# Fitting a minibinder to an HPt domain

A greasy patch bordered by charges poses a double problem: a binder must cover the nonpolar surface without stranding the polar groups around it. The site here, on an HPt domain-containing protein from Microvirgula, is such a patch.

Target sequence: MPGMKDLLFSPVLPLSRAAIPVLFLQVFEQTMRDDMRSLQTAIRLGSRLAILHHAHRMKGVLAIVESAPGVRLCTAIERLAEERRHPARMAALADALECCLFSTWEGRE

Starting minibinder, 72 residues: MEAELRRRFEMLKQAAEELKEVAKKRKLTRLEIAVLKIIRDLLKDHFPTDDPAVRRELDEVAREIEEELRKQ

Predicted starting complex, target first:
């Protein structure tokens, strides 16, 4: 399943030797890891509004990179948060989202 | 704005400037356009501030990015 890594780390600027501005990659990785941590914390605490906020924000980024699986995972988390139930299911979906976003950076099988 | 957020803002601003300079020379690739869109959205959503001068700073960079995206 293609993730954000497959789109962001492709060679795209062969003439300049720069694929993506290095400064962007540094900030982007830090920001997305902070978002993921915040989402997982909100799920552990049961904070419905924080869950919705972080999932919606991450969904916007995933839509830009055309990650349909990532968008579906964020949407599913939002729906479960609206139902005010299923904390274990939300946690599992968030773990799947983390794998979708960071599979290259974590190297998991 | 906190020092770490100021640092991240300046880094994103510089990355956007690099892409705007590329756009003067050639059409941006689909990936480069996605990066500009992500930078724009991060500036709107990940830089909380009560200082109106800082908010104007952030908004001006996002507006410049939006203008570049319209040209593409």
């Amino acid at each position: 399943m293609p993730g954000m890594k497959d789109l962001l780390f492709s060679p795209v600027l062969p003439l300049s030797r720069a694929a993506i501005p290095v400064l962007f990659l540094q900030v982007f990785e830090q920001t997305m890891r902070d978002d993921m941590r915040s989402l997982q914390t909100a799920i552990r605490l049961g904070s419905r509004l924080a869950i919705l906020h972080h999932a919606h924000r991450m969904k916007g980024v995933l839509a830009i990179v055309e990650s349909a699986p990532g968008v579906r995972l964020c949407t599913a988390i939002e729906r479960l948060a609206e139902e005010r139930r299923h904390p274990a299911r939300m946690a599992a979906l968030a773990d799947a989202l983390e794998c979708c976003l960071f599979s290259t950076w974590e190297g998991r099988e | 704005m906190e020092a770490e957020l100021r640092r991240r803002f300046e880094m994103l601003k510089q990355a956007a400037e690099e892409l705007k300079e590329v756009a003067k020379k050639r059409k941006l690739t689909r990936l480069e356009i996605a990066v500009l869109k992500i930078i724009r959205d991060l500036l709107k959503d990940h830089f909380p501030t009560d200082d109106p001068a800082v908010r104007r700073e952030l908004d001006e960079v996002a507006r410049e990015i939006e203008e570049e995206l319209r040209k593409q």

Each candidate was made from the running best and compared with it. All structures and outcomes came from computation, not experiment.

## 1. I39E and H46M

The binder's Ile39, on helix 2, rested against target Phe24. Its loop residue His46 touched target Thr31 and hydrogen-bonded to Asp35 and Arg57. Predicted binding after both changes fell sharply, and they were dropped.

No reliable complex emerged. Burying a charge beside a phenyl ring and losing hydrogen bonds could each have been responsible.

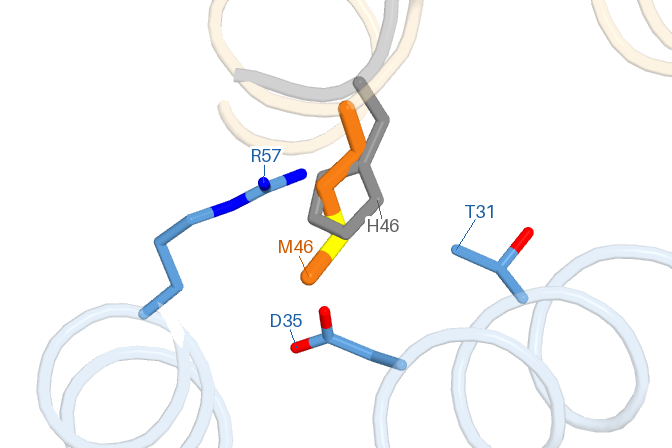
H46M is shown with target Thr31, Asp35 and Arg57, the old side chain gray, the new one orange and the target's residues blue. The close-ups each come from a single predicted structure, whose polar contacts are dashed; the text counts only contacts that most of the models share.

## 2. R26A

Arg26, in a binder loop, had no lasting contact with the target. Checked in silico, R26A looked like a major downgrade and was discarded.

The binder could no longer be placed with confidence, which the contacts did not explain.

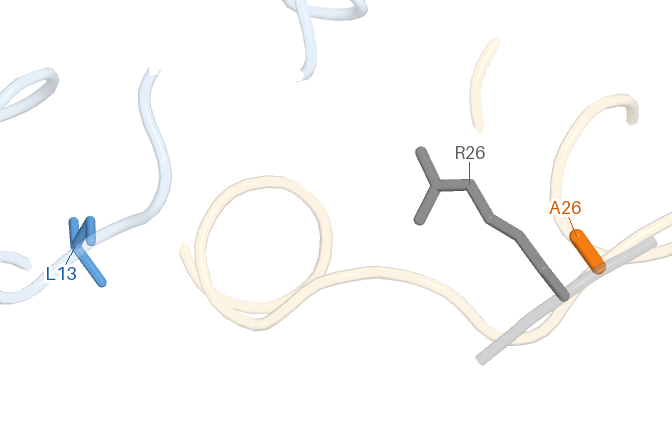
R26A is shown with target Leu13.

## 3. R7K and L31F

The binder's Arg7, on helix 1, had no regular partner, while Leu31, on helix 2, touched target Ile20. By the model's reckoning, this variant bound more weakly than the running best, which stayed.

Lys7 also went unpartnered, and Phe31 left target Ile20 for Leu8, Leu13 and Leu15. The ring may have been too bulky for leucine's spot.

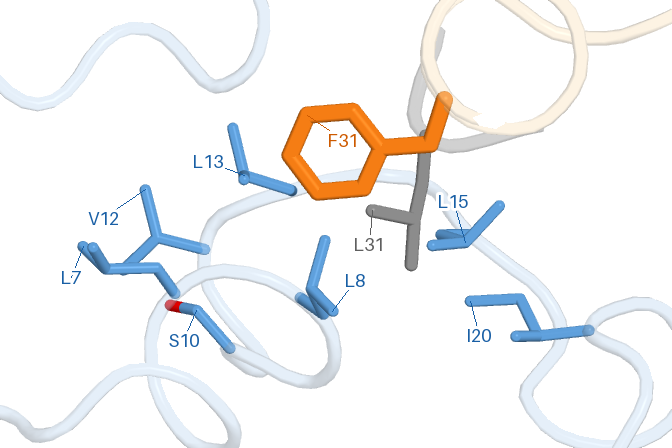
L31F is shown with target Leu8, Leu13, Leu15 and Ile20.

## 4. V35I and H46N

The binder's Val35, on helix 2, lay against target Phe24, and His46 engaged target Thr31, Asp35 and Arg57. Modelled binding after these changes was reduced, so neither was kept.

Ile35 added target Ile20, and binder Leu42 reached target Thr31. Asn46 kept the hydrogen bonds but packed only against Thr31, perhaps a greater loss than the new contacts could repay.

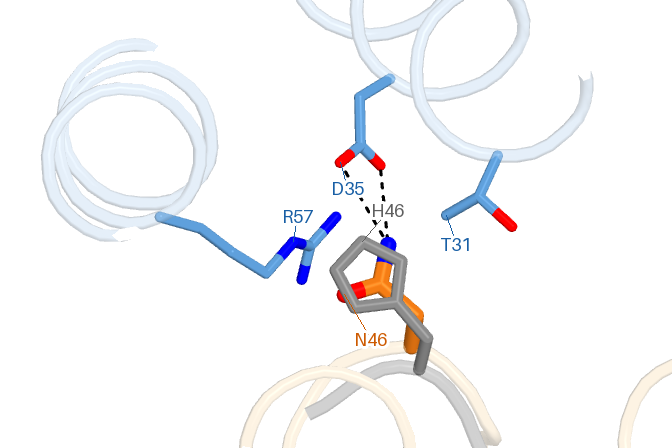
H46N is shown with target Thr31, Asp35 and Arg57.

## 5. H46S

This change alone removed the binder's ring from beside target Thr31, Asp35 and Arg57. In silico, it looked like a downgrade, and histidine stayed.

Ser46 only grazed those residues. Serine can hydrogen-bond, but was probably too short to do so here.

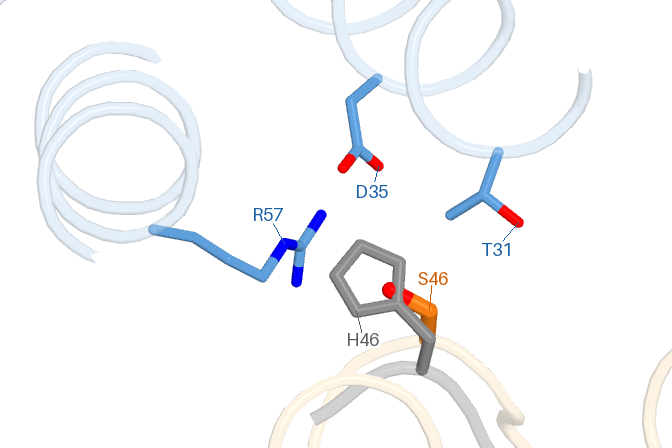
H46S is shown with target Thr31, Asp35 and Arg57.

## 6. I38V and D41Y

On binder helix 2, Ile38 nestled among target Phe24, Phe28, Val61 and Ile64, while Asp41 merely brushed Ile64. The model rated this variant a far stronger binder, and it became the running best.

Tyr41 covered target Gly60, Val61 and Ile64 and hydrogen-bonded to the backbone of Arg57. Val38 gave up target Val61, and binder His46 stopped packing against target Asp35. Replacing a carboxylate beside nonpolar surface plausibly helped, though neither change was tested alone.

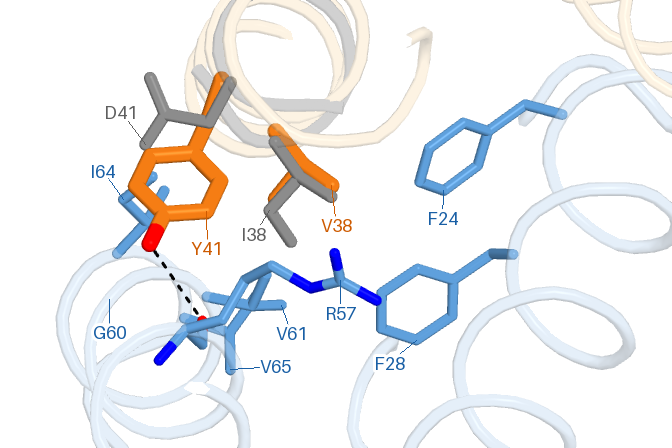
I38V and D41Y are shown with target Phe24, Phe28, Arg57, Gly60, Val61 and Ile64.

## 7. M11L

Met11, on binder helix 1, stretched across target Leu23, Gln26 and Val27. Predicted binding after M11L was reduced, and methionine was retained.

Leu11 reached only Val27. Although similarly greasy, branched leucine apparently could not follow the surface as the longer, flexible methionine did.

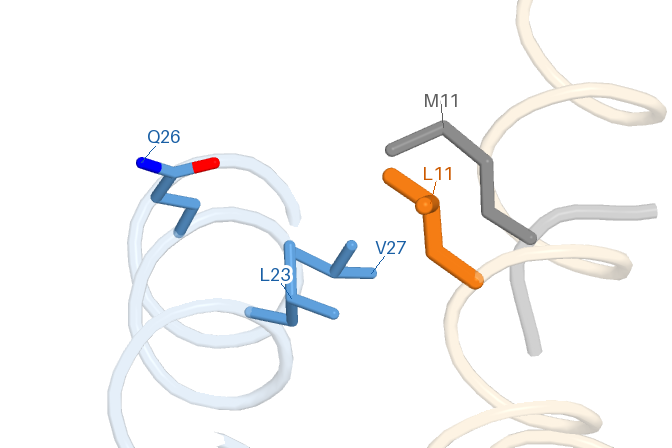
M11L is shown with target Leu23, Gln26 and Val27.

## 8. R8Y and E18W

On binder helix 1, Arg8 touched target Val27 and formed a salt bridge with Asp34, while Glu18 leaned on target Pro21. Checked computationally, the pair looked like a severe downgrade and was set aside.

The model found no convincing arrangement. Tyrosine cannot replace the salt bridge, and tryptophan may have crowded the proline.

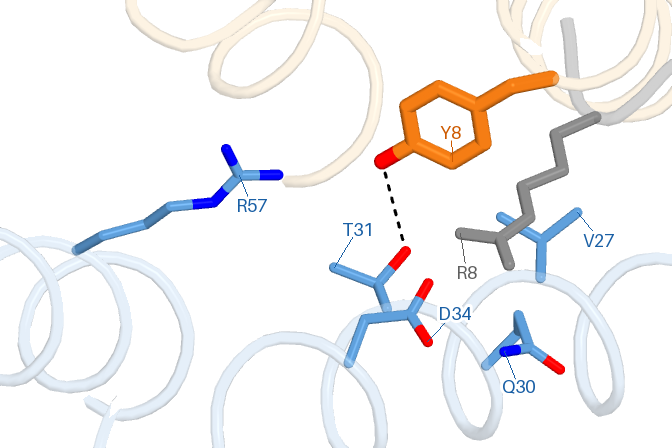
R8Y is shown with target Val27, Gln30 and Asp34.

## 9. E32W and I39F

On binder helix 2, Glu32 skimmed target Ala19 and Ile39 met target Phe24. By the model's reckoning, this variant was a far weaker binder, so the running best stood.

Its placement on the target was uncertain. Either large ring might have kept the helix from seating.

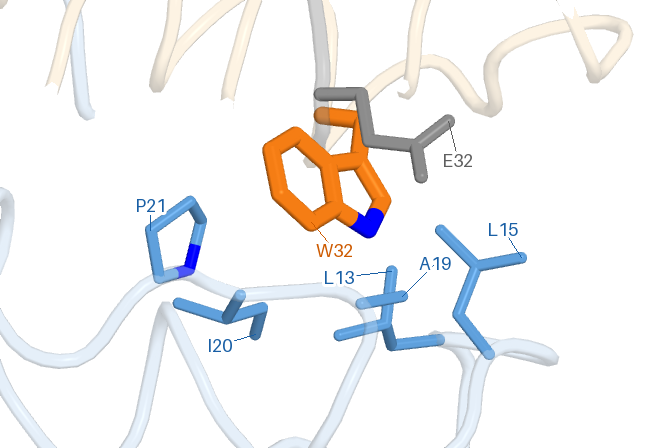
E32W is shown with target Ala19, Ile20 and Pro21.

## 10. H46Q

The binder's His46 now lay against target Thr31 and Arg57, hydrogen-bonding to Asp35 and Arg57. Computed binding after H46Q was lower, and the change was dropped.

Gln46 preserved the hydrogen bonds and the Thr31 contact but lost the packing against Arg57. Together with asparagine and serine, this suggested that histidine's flat ring mattered as well as its polarity.

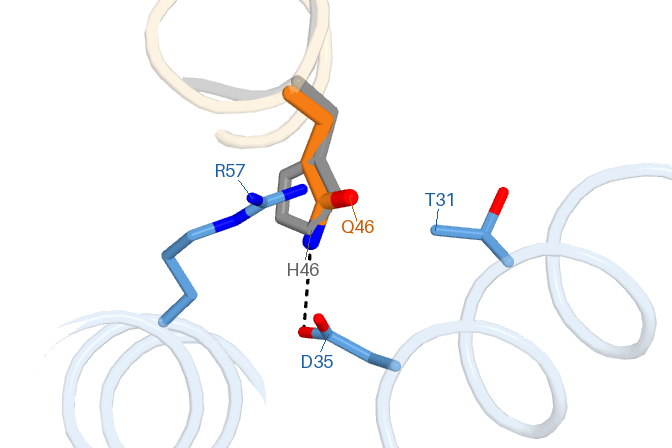
H46Q is shown with target Thr31, Asp35 and Arg57.

## 11. E32Q

The binder's Glu32 made only glancing contact with Ala19, in a target loop. Checked in silico, E32Q looked like an upgrade and was carried forward.

Gln32 hydrogen-bonded to that alanine's backbone. The likely reason is that an amide can donate a hydrogen bond to a backbone carbonyl, which a similarly sized carboxylate cannot.

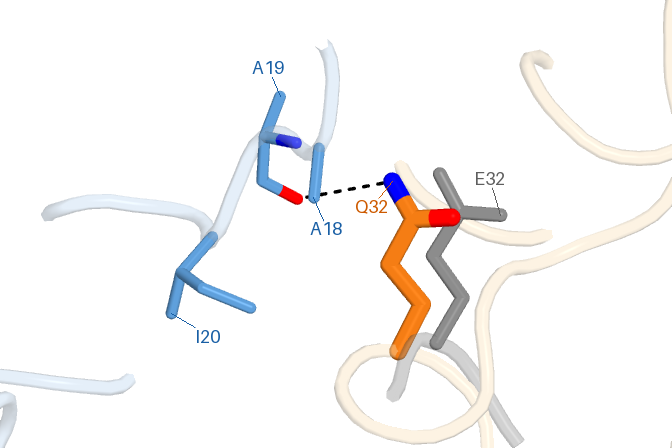
E32Q is shown with target Ala18, Ala19 and Ile20.

## 12. E18R and A34K

The binder's Glu18 rested on target Pro21, and Ala34, on helix 2, scarcely reached target Ile64. The model judged this variant about as good a binder as the running best, and it was not adopted.

Arg18 held no stable contact, while Lys34 formed a salt bridge with target Glu66. The gain and loss may have cancelled, or both may have mattered little.

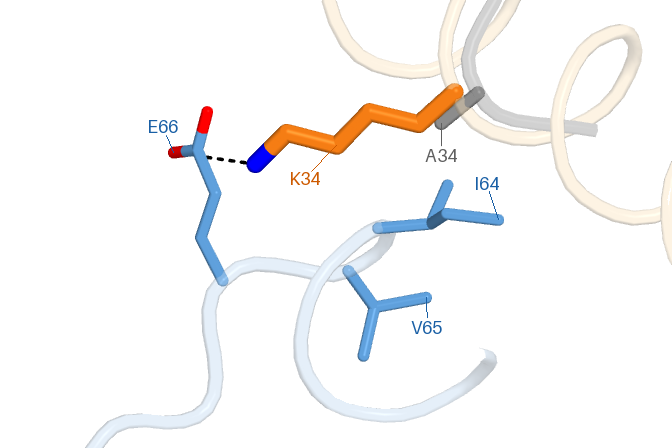
A34K is shown with target Ile64, Val65 and Glu66.

## 13. E4H and V35M

The binder's Glu4, on helix 1, grazed target Gln30, and Val35 now touched target Ile20 and Phe24. Predicted binding after these changes was greatly reduced, and both were rejected.

His4 found no steady partner, and Met35 kept valine's neighbors. Elsewhere, binder Ala15 lost target Pro21, binder Lys37 lost target Ile64, and binder Val38 gained target Val61. A backbone hydrogen bond to target Arg57 moved from binder Asp45 to His46. The longer methionine may have nudged the whole binder out of position.

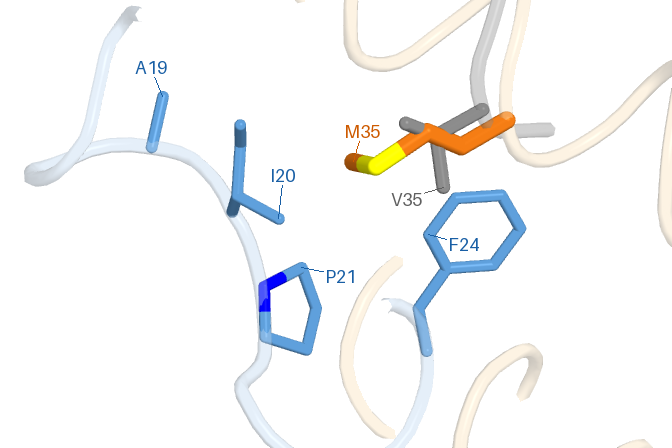
V35M is shown with target Ile20, Pro21 and Phe24.

## 14. L31F and V35F

The binder's Leu31 contacted target Leu8 and Ile20, and Val35 contacted target Ile20 and Phe24. In silico, the pair looked like a steep downgrade and went no further.

No dependable bound structure resulted. These positions lie a helical turn apart, so the rings probably overfilled the same space.

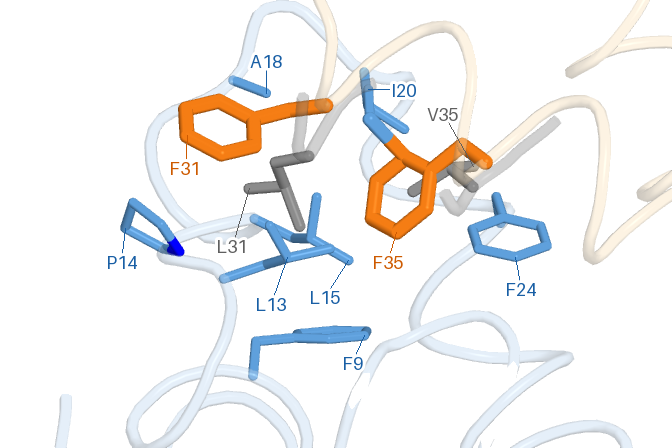
L31F and V35F are shown with target Leu13, Leu15, Ile20 and Phe24.

## 15. L42F and D45T

On binder helix 2, Leu42 only just reached target Thr31, Met32 and Val61. Asp45 lay against target Arg57 and hydrogen-bonded to it through the binder's backbone. By the model's reckoning, this variant was a stronger binder, and it became the running best.

Phe42 settled against target Phe28, Thr31, Met32 and Val61, Thr45 kept aspartate's contacts, and binder Arg8 gained target Gln30. The ring plausibly filled spare hydrophobic space, though its effect was not separated from threonine's.

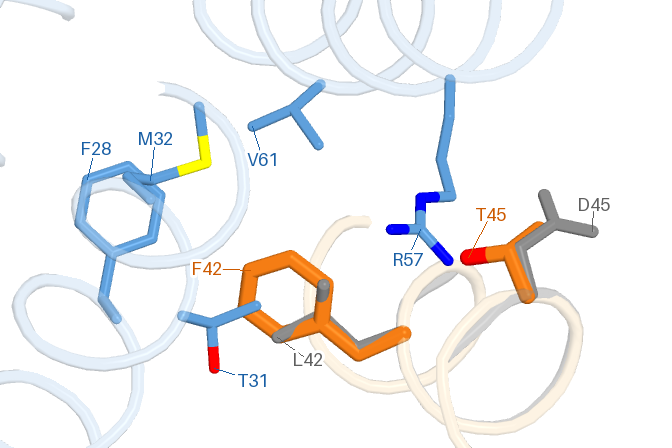
L42F and D45T are shown with target Phe28, Thr31, Met32, Arg57 and Val61.

## 16. Y41Q

The binder's Tyr41 spanned target Arg57, Gly60, Val61 and Ile64, hydrogen-bonding to the arginine's backbone. Predicted binding after Y41Q was essentially unchanged, and tyrosine stayed.

Gln41 touched only Ile64, so the contacts did not explain the tie. Perhaps candidate 6 owed more to removing aspartate, or to I38V, than to the ring.

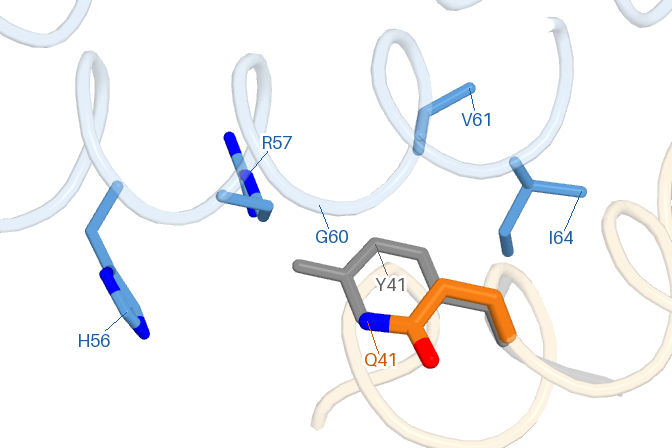
Y41Q is shown with target Arg57, Gly60, Val61 and Ile64.

## What this target wants

Candidate 15 was the overall best, carrying E32Q, I38V, D41Y, L42F and D45T. It was predicted to bind far better than the start, with a confidently modelled interface.

Final sequence: MEAELRRRFEMLKQAAEELKEVAKKRKLTRLQIAVLKVIRYFLKTHFPTDDPAVRRELDEVAREIEEELRKQ

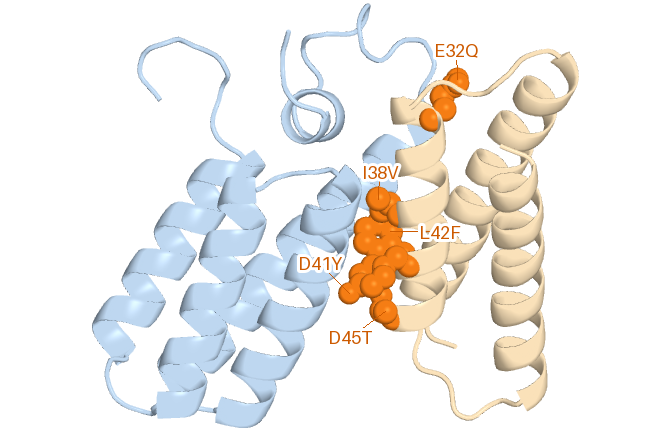
The final complex is shown with the target pale blue, the binder pale orange and side chains that differ from the start as orange spheres.

The predictions favored a nonpolar face on binder helix 2, with compact Val35, Val38 and Ile39 around target Phe24, and Leu31 against target Ile20. A larger ring suited binder position 42, beside target Phe28 and Met32, at least when paired with Thr45. Position 41 did equally well with tyrosine or glutamine, both uncharged.

Around that core, they favored a hydrogen-bond donor at binder position 32 for the backbone of target Ala19, flexible Met11 across target Leu23 to Val27, and His46 against target Asp35 and Arg57. The best design also retained Arg8's salt bridge to target Asp34.

The predictions argued against replacing binder His46, or trimming Arg26 despite its lack of steady contacts. Every candidate that enlarged position 31 or 35, or put a charge or ring at 39, also fared worse, although each carried a second change.